Biochemist: The site on the phosphocarrier protein HPr from Pseudomonadota mixes hydrophobic side chains with lysines and carboxylates. How does a nanobody cover the greasy parts without stranding a charge away from water?

The target is: MNKHKASVLMRHEVGLHARPSVKLTKLAKAFESKIDLGLSPDGPWVDAKSIVKVMATKAPKDSTIYFRAEGKDAKAALDALVMLVDGDFQDGP

The starting binder is: QVQLQESGGGLVQPGGSLRLSCAASGFTSPVLSESWVRQAPGEGREWVSTIIPEFGSPYYADSVKGRFTIARDNVKNTLYLLMDSLKSDDTAVYYCARKDIGNPGVRYWGQGTQVTVSS

Folding the sequences together gives this model.
Amino acid sequence: MNKHKASVLMRHEVGLHARPSVKLTKLAKAFESKIDLGLSPDGPWVDAKSIVKVMATKAPKDSTIYFRAEGKDAKAALDALVMLVDGDFQDGP
Amino acid sequence: QVQLQESGGGLVQPGGSLRLSCAASGFTSPVLSESWVRQAPGEGREWVSTIIPEFGSPYYADSVKGRFTIARDNVKNTLYLLMDSLKSDDTAVYYCARKDIGNPGVRYWGQGTQVTVSS
């Protein structure tokens, strides 16, 4: 029950450019769980808490971002990341 | 010295309510995230809820959704857990935990406060 997967469509105009990658990485670091990011359902996977590795994916607009997480807060972590990407990397209210 | 101090636990009947507080002191870096984690006798620790001030929205375990509310008072540097519709399964020691922006690899813990739900 500690393992979760999720996916979301990247609608952001510039994809995972520096600014979206900083927001994504900071949010991922807020959770205890191990979190990975990939561009395919089966990987390859990179550490979502590493700004360098996240930026290196170069995920473009209209690609699907896949997350996987393991840990006690994994479901909450993935819900947050999906909401961030789905909300076009906007800050909360 | 950094410190997290929980309070507000106690004995309550099923269906009752409690408010837990976690006062933070001595921290020099802004908060990244704050959480409530509970541990029932003979069980492992169970994540309850997390709030992340920069991102606004709180997160809850399925077992407490709709009954518990996490909130933060930024002026008092105090975290709250408002617990409604309490059940016997909620009996546990409740801990607050915190990560700071400046050192996100380190998680600080409080001493815990006992919540007992019994008729």

Structural biologist: We can compare variants, bearing in mind that every structure and outcome here is computed, not measured. Each is judged against the parent sequence, the best so far, and only improvements carry forward. Numbering is sequential along each chain, not by an antibody scheme.

Biochemist: The binder's Tyr59, in CDR2, rests against target Phe31, Ala76 and Ala80. Weaker or stronger with Y59T?

Structural biologist: Weaker, in the prediction, with no reliable bound arrangement. Threonine is probably too short to cover that hydrophobic patch.

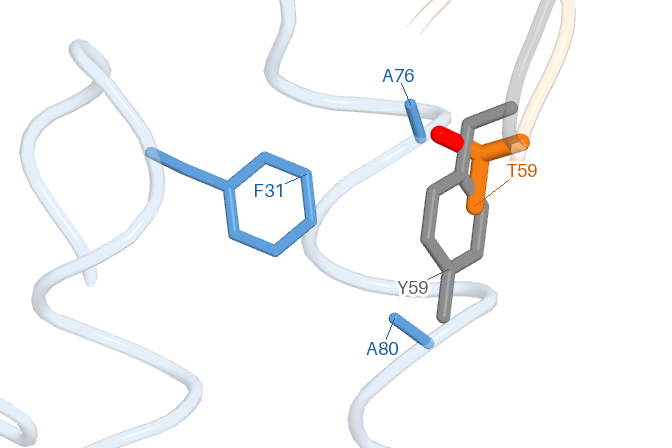
Y59T near target Phe31, Ala76 and Ala80, with the old side chain gray, the new one orange and target residues blue. Each close-up shows one of several predicted models, with close polar atoms joined by dashes; the text follows the consensus of the predictions, so the two can differ.

Biochemist: Binder Lys99, in CDR3, pairs with target Glu32 and hydrogen-bonds to the backbone of Lys29 and Phe31. Is K99R a help, a hindrance or neither?

Structural biologist: A large predicted hindrance. The binder cannot be placed with confidence. Since the charge is preserved, arginine's bulkier tip may be the trouble.

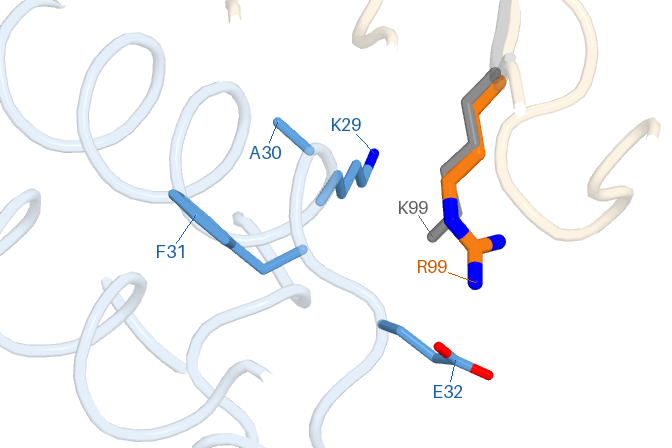
K99R beside target Lys29, Ala30, Phe31 and Glu32.

Biochemist: Binder Leu32, in CDR1, touches target Lys29 and Ala30. What would you anticipate from L32I?

Structural biologist: A steep decline in predicted binding, with no dependable pose. Branching closer to the backbone may spoil the fit against the target helix.

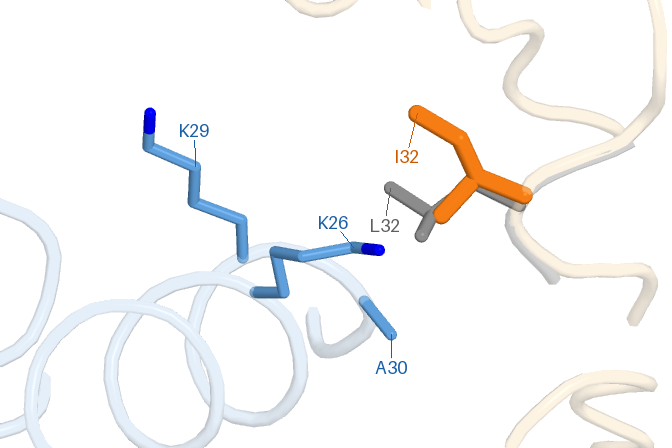
L32I beside target Lys26, Lys29 and Ala30.

Biochemist: Binder Arg107, in CDR3, forms a salt bridge with target Glu32. Weaker or stronger with R107T?

Structural biologist: Stronger, as modelled, so this becomes the parent sequence. Thr107 hydrogen-bonds to Glu32, and the binder's framework Arg45 leans on target Lys72. Binder Lys99 loses its backbone hydrogen bonds but also its proximity to the target's like-charged Lys49. Which change matters is unclear.

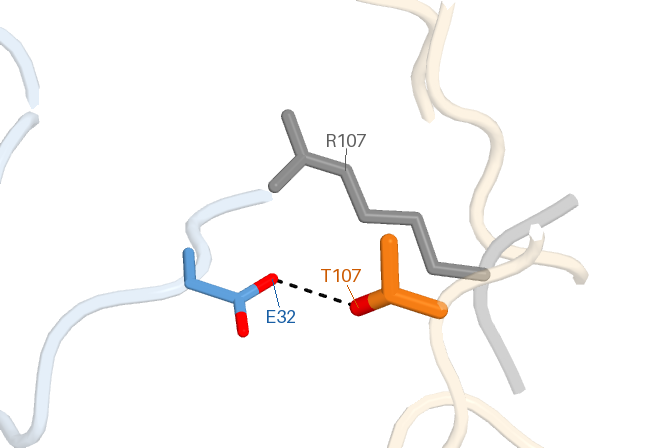
R107T beside target Glu32.

Biochemist: Binder Glu54, in CDR2, lies against target Lys26 in a salt bridge. Your verdict on E54D: help or hindrance?

Structural biologist: Neither, really, by the prediction, so Glu54 stays. Aspartate keeps the bridge, and binder Leu32 gains contact with Lys26. Charge seems to matter more than length here.

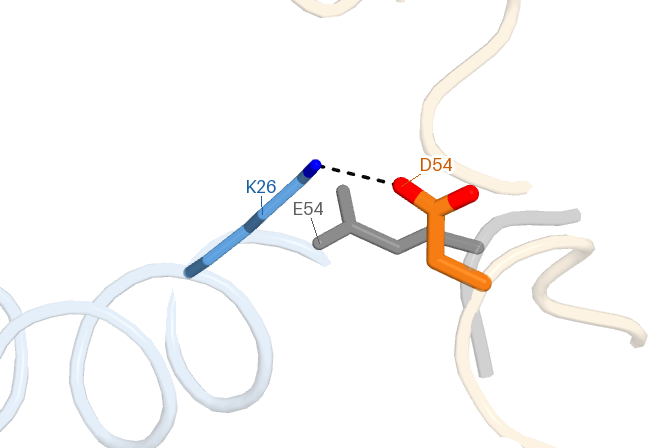
E54D beside target Lys26.

Biochemist: Binder Thr50, in CDR2, only grazes target Phe31. What would you expect of T50F?

Structural biologist: A large computed decline, and no convincing complex. There may be no room for a ring there.

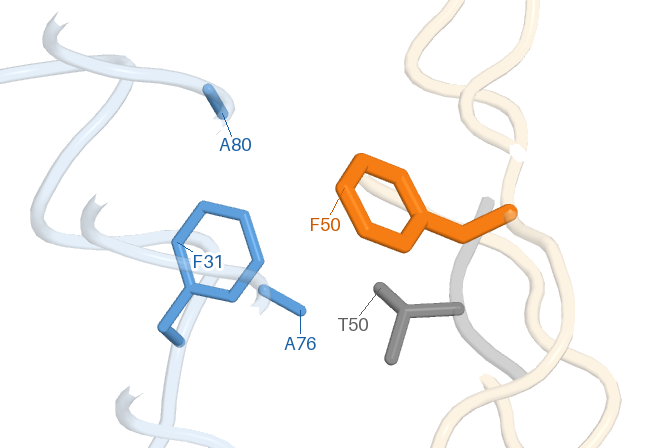
T50F near target Phe31, Ala76 and Ala80.

Biochemist: Back to binder Glu54, the partner of target Lys26. Weaker or stronger with E54R?

Structural biologist: Predicted to be much weaker, with no settled pose. Reversing the charge probably turns attraction to Lys26 into repulsion.

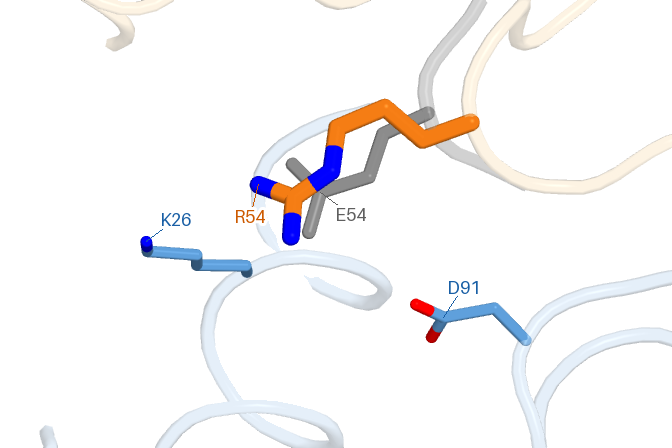
E54R near target Lys26 and Asp91.

Biochemist: One variant combines S29G in CDR1 with K99R and G102K in CDR3. Binder Ser29 and Gly102 have no steady contacts, while Lys99 pairs with target Glu32. Help, hindrance or neither?

Structural biologist: A predicted hindrance, and the binder's placement is uncertain. K99R is a suspect, given its result alone, but the effects of these mutations cannot be separated.

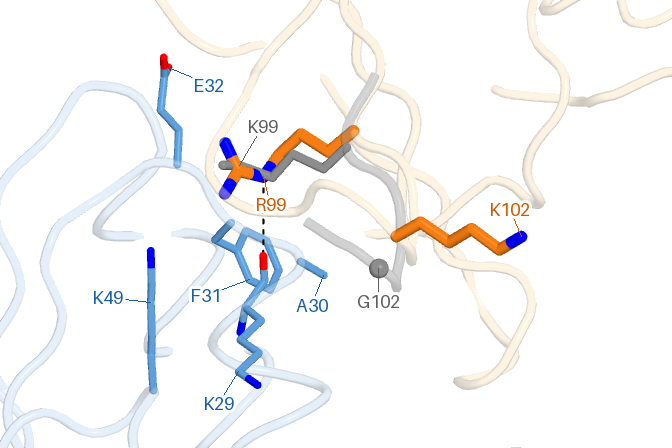
K99R and G102K near target Lys29, Phe31, Glu32 and Lys49.

Biochemist: What would you anticipate from E54D, I101E and G105D together? Binder Glu54 pairs with target Lys26, while Ile101 and Gly105, in CDR3, make no lasting contact.

Structural biologist: An improvement in modelled binding, and all three enter the parent sequence. Asp54 and Glu101 both form salt bridges with Lys26, which binder Leu32 now touches too. Asp105 finds no steady partner. A second carboxylate on that lysine is a plausible reason, though no variant isolates I101E.

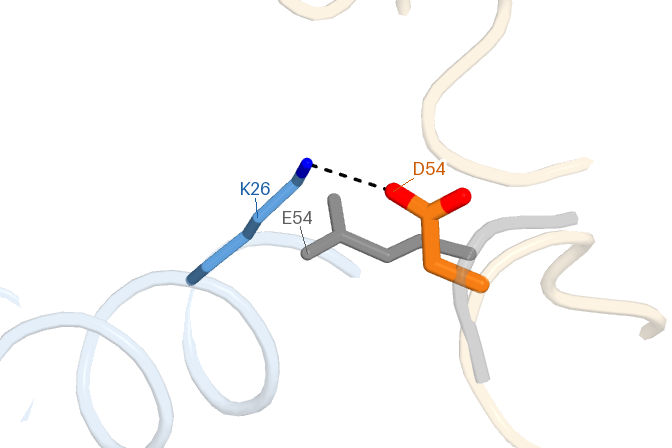
E54D beside target Lys26.

Biochemist: Binder Pro58, in CDR2, has no consistent contact with the target. Weaker or stronger with P58T?

Structural biologist: Much stronger, the prediction says, and it is kept. Thr58 has no consistent contact either, but binder Phe55 now reaches Asp91, Gly92 and Pro93 at the target's C terminus. Replacing the rigid proline may let CDR2 settle differently.

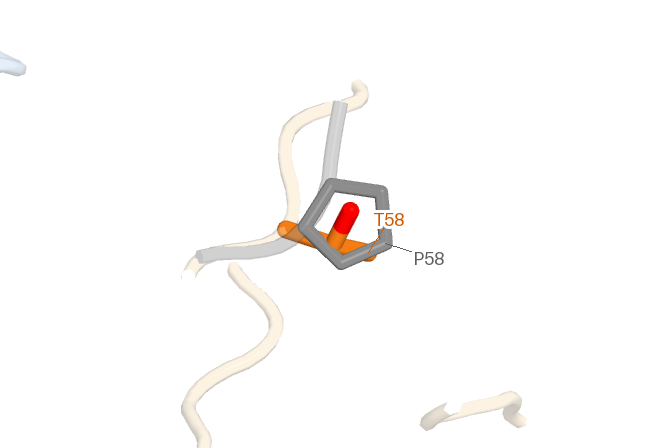
P58T, with no target residue close enough to be drawn.

Biochemist: Binder Thr107 touches target Glu32 and hydrogen-bonds to it. Does the reversal, T107R, help or hinder?

Structural biologist: Neither, as computed, so Thr107 stays. Arginine restores the salt bridge, and binder Arg45 and Lys99 recover their earlier hydrogen bonds. Threonine's advantage apparently depends on the surrounding sequence.

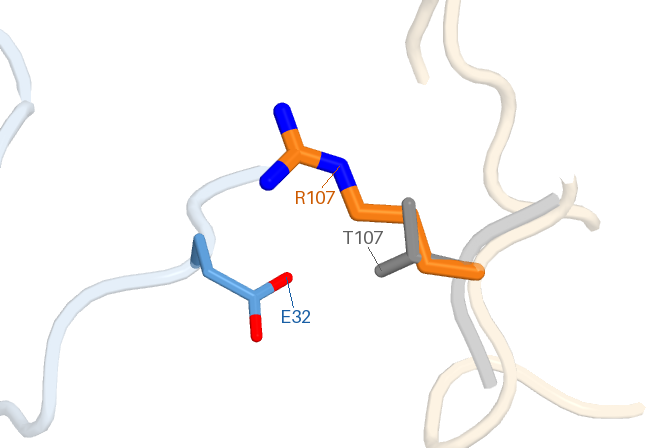
T107R beside target Glu32.

Biochemist: Binder Tyr59 still covers target Phe31, Ala76 and Ala80. What would you expect of Y59F?

Structural biologist: A predicted decline. The ring keeps those contacts, but binder Phe55 leaves the target's C terminus and meets Leu84. The hydroxyl seems to matter as well as the ring, although no hydrogen bond appears to explain it.

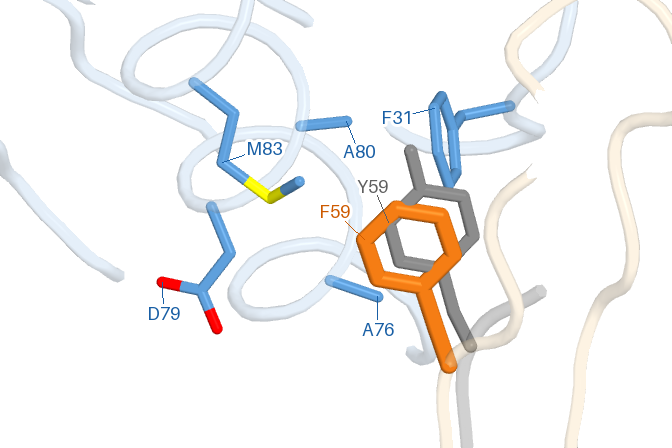
Y59F near target Phe31, Ala76, Asp79, Ala80 and Met83.

Biochemist: Binder Lys99 still has its salt bridge to target Glu32. Weaker or stronger with K99D?

Structural biologist: Far weaker in the model, which gives no trustworthy pose. An acid facing Glu32 would probably be repelled.

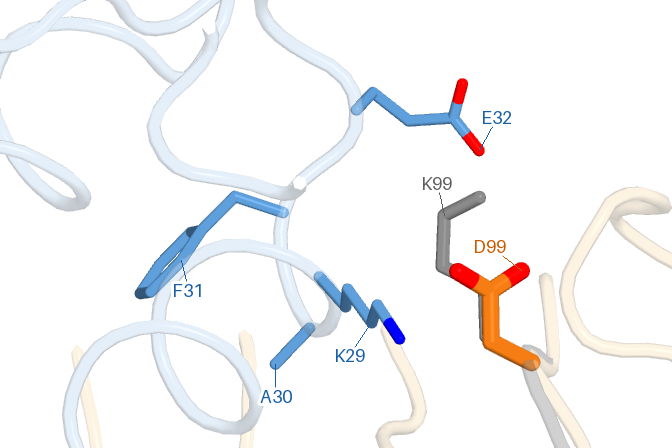
K99D laid onto the parent's pose, near target Lys29, Ala30, Phe31 and Glu32.

Biochemist: And your verdict on K99L, which makes that same partner of Glu32 hydrophobic?

Structural biologist: A predicted hindrance, though a smaller one. Leu99 lies against target Ala30, Phe31 and Glu32 but cannot form the salt bridge. Binder Leu32, Glu101 and Pro104 also lose some packing. Hydrophobic contact seems an incomplete substitute for lysine's ion pair.

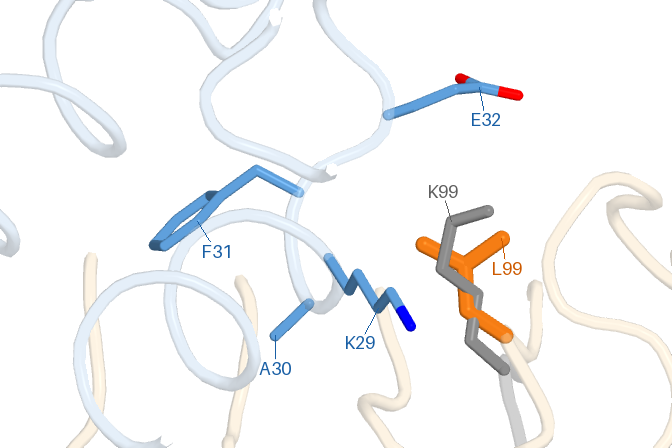
K99L beside target Lys29, Ala30, Phe31 and Glu32.

Biochemist: Take L32M, F55D and K99N together. Binder Leu32 touches target Lys26, Lys29 and Ala30; Phe55 covers target Lys26, Leu27 and the C terminus; Lys99 pairs with target Glu32. What would you anticipate?

Structural biologist: A sharp computed decline, with no clear bound arrangement. Swapping a ring for an acid near target Asp91 could be costly, as could losing the salt bridge, but no single mutation can be blamed.

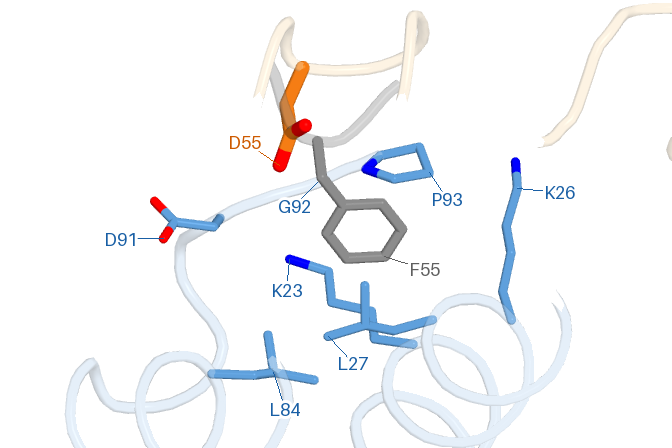
F55D laid onto the parent's pose, near target Lys26, Leu27, Leu84, Asp91, Gly92 and Pro93.

Biochemist: Binder Glu34, in CDR1, has no steady partner on the target. Weaker or stronger with E34M?

Structural biologist: Neither, as predicted, so the parent sequence stands. Methionine finds no partner either, which probably explains the indifference.

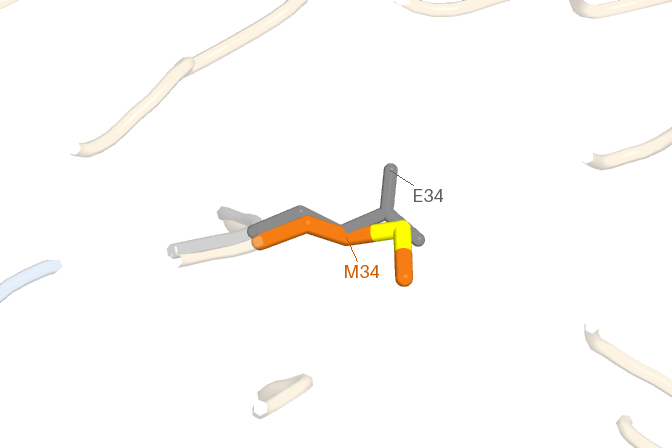
E34M, with no target residue close enough to be drawn.

Biochemist: Binder Ile52, in CDR2, sits against target Ala30 and Phe31. Is I52M a help or a hindrance?

Structural biologist: A large hindrance to predicted binding. Methionine keeps both contacts and adds target Leu27, but binder Phe55 loses the target's C terminus. The longer side chain may displace that ring.

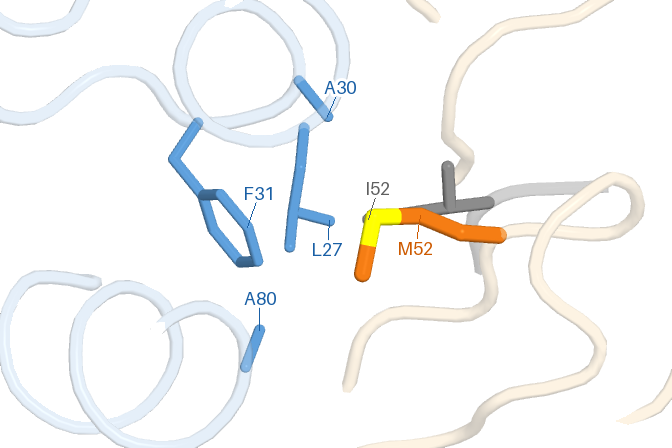
I52M near target Leu27, Ala30, Phe31 and Ala80.

Biochemist: Which variant ranks highest overall?

Structural biologist: The one carrying E54D, P58T, I101E, G105D and R107T. It is predicted to bind far better than the start, with a confidently modelled interface.

Its sequence is: QVQLQESGGGLVQPGGSLRLSCAASGFTSPVLSESWVRQAPGEGREWVSTIIPDFGSTYYADSVKGRFTIARDNVKNTLYLLMDSLKSDDTAVYYCARKDEGNPDVTYWGQGTQVTVSS

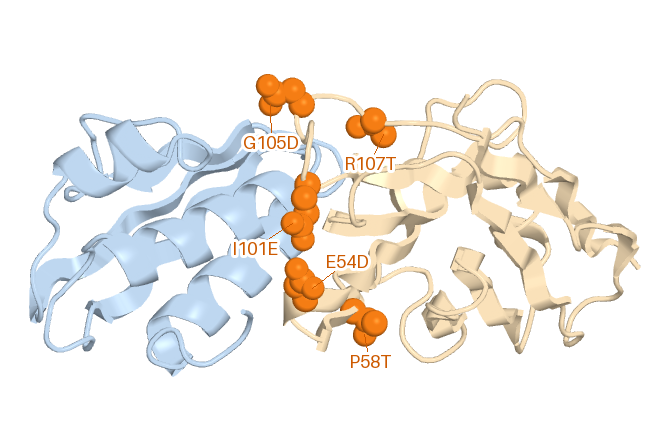
The final complex, with the target pale blue, the binder pale orange and side chains that differ from the start as orange spheres.

Biochemist: So what does this target want from a binder?

Structural biologist: The predictions favor a closely fitted hydrophobic centre, with binder Leu32, Ile52 and Tyr59 around target Ala30 and Phe31. Binder Ser33 hydrogen-bonds to the Ala30 backbone, and framework Trp47 covers target Lys72, Asp73 and Ala76, though neither is varied. Threonine is favored over proline at binder position 58, apparently because Phe55 can then reach the target's C terminus.

Around that centre, they favor complementary charges: binder Asp54 and Glu101 beside target Lys26, and specifically lysine at binder position 99 for target Glu32. Position 107 accepts threonine or arginine in the final sequence. They argue against reversing the charge at binder position 54 or 99, putting a bulky ring at 50, or assuming that a conservative swap at 32, 52, 59 or 99 is harmless.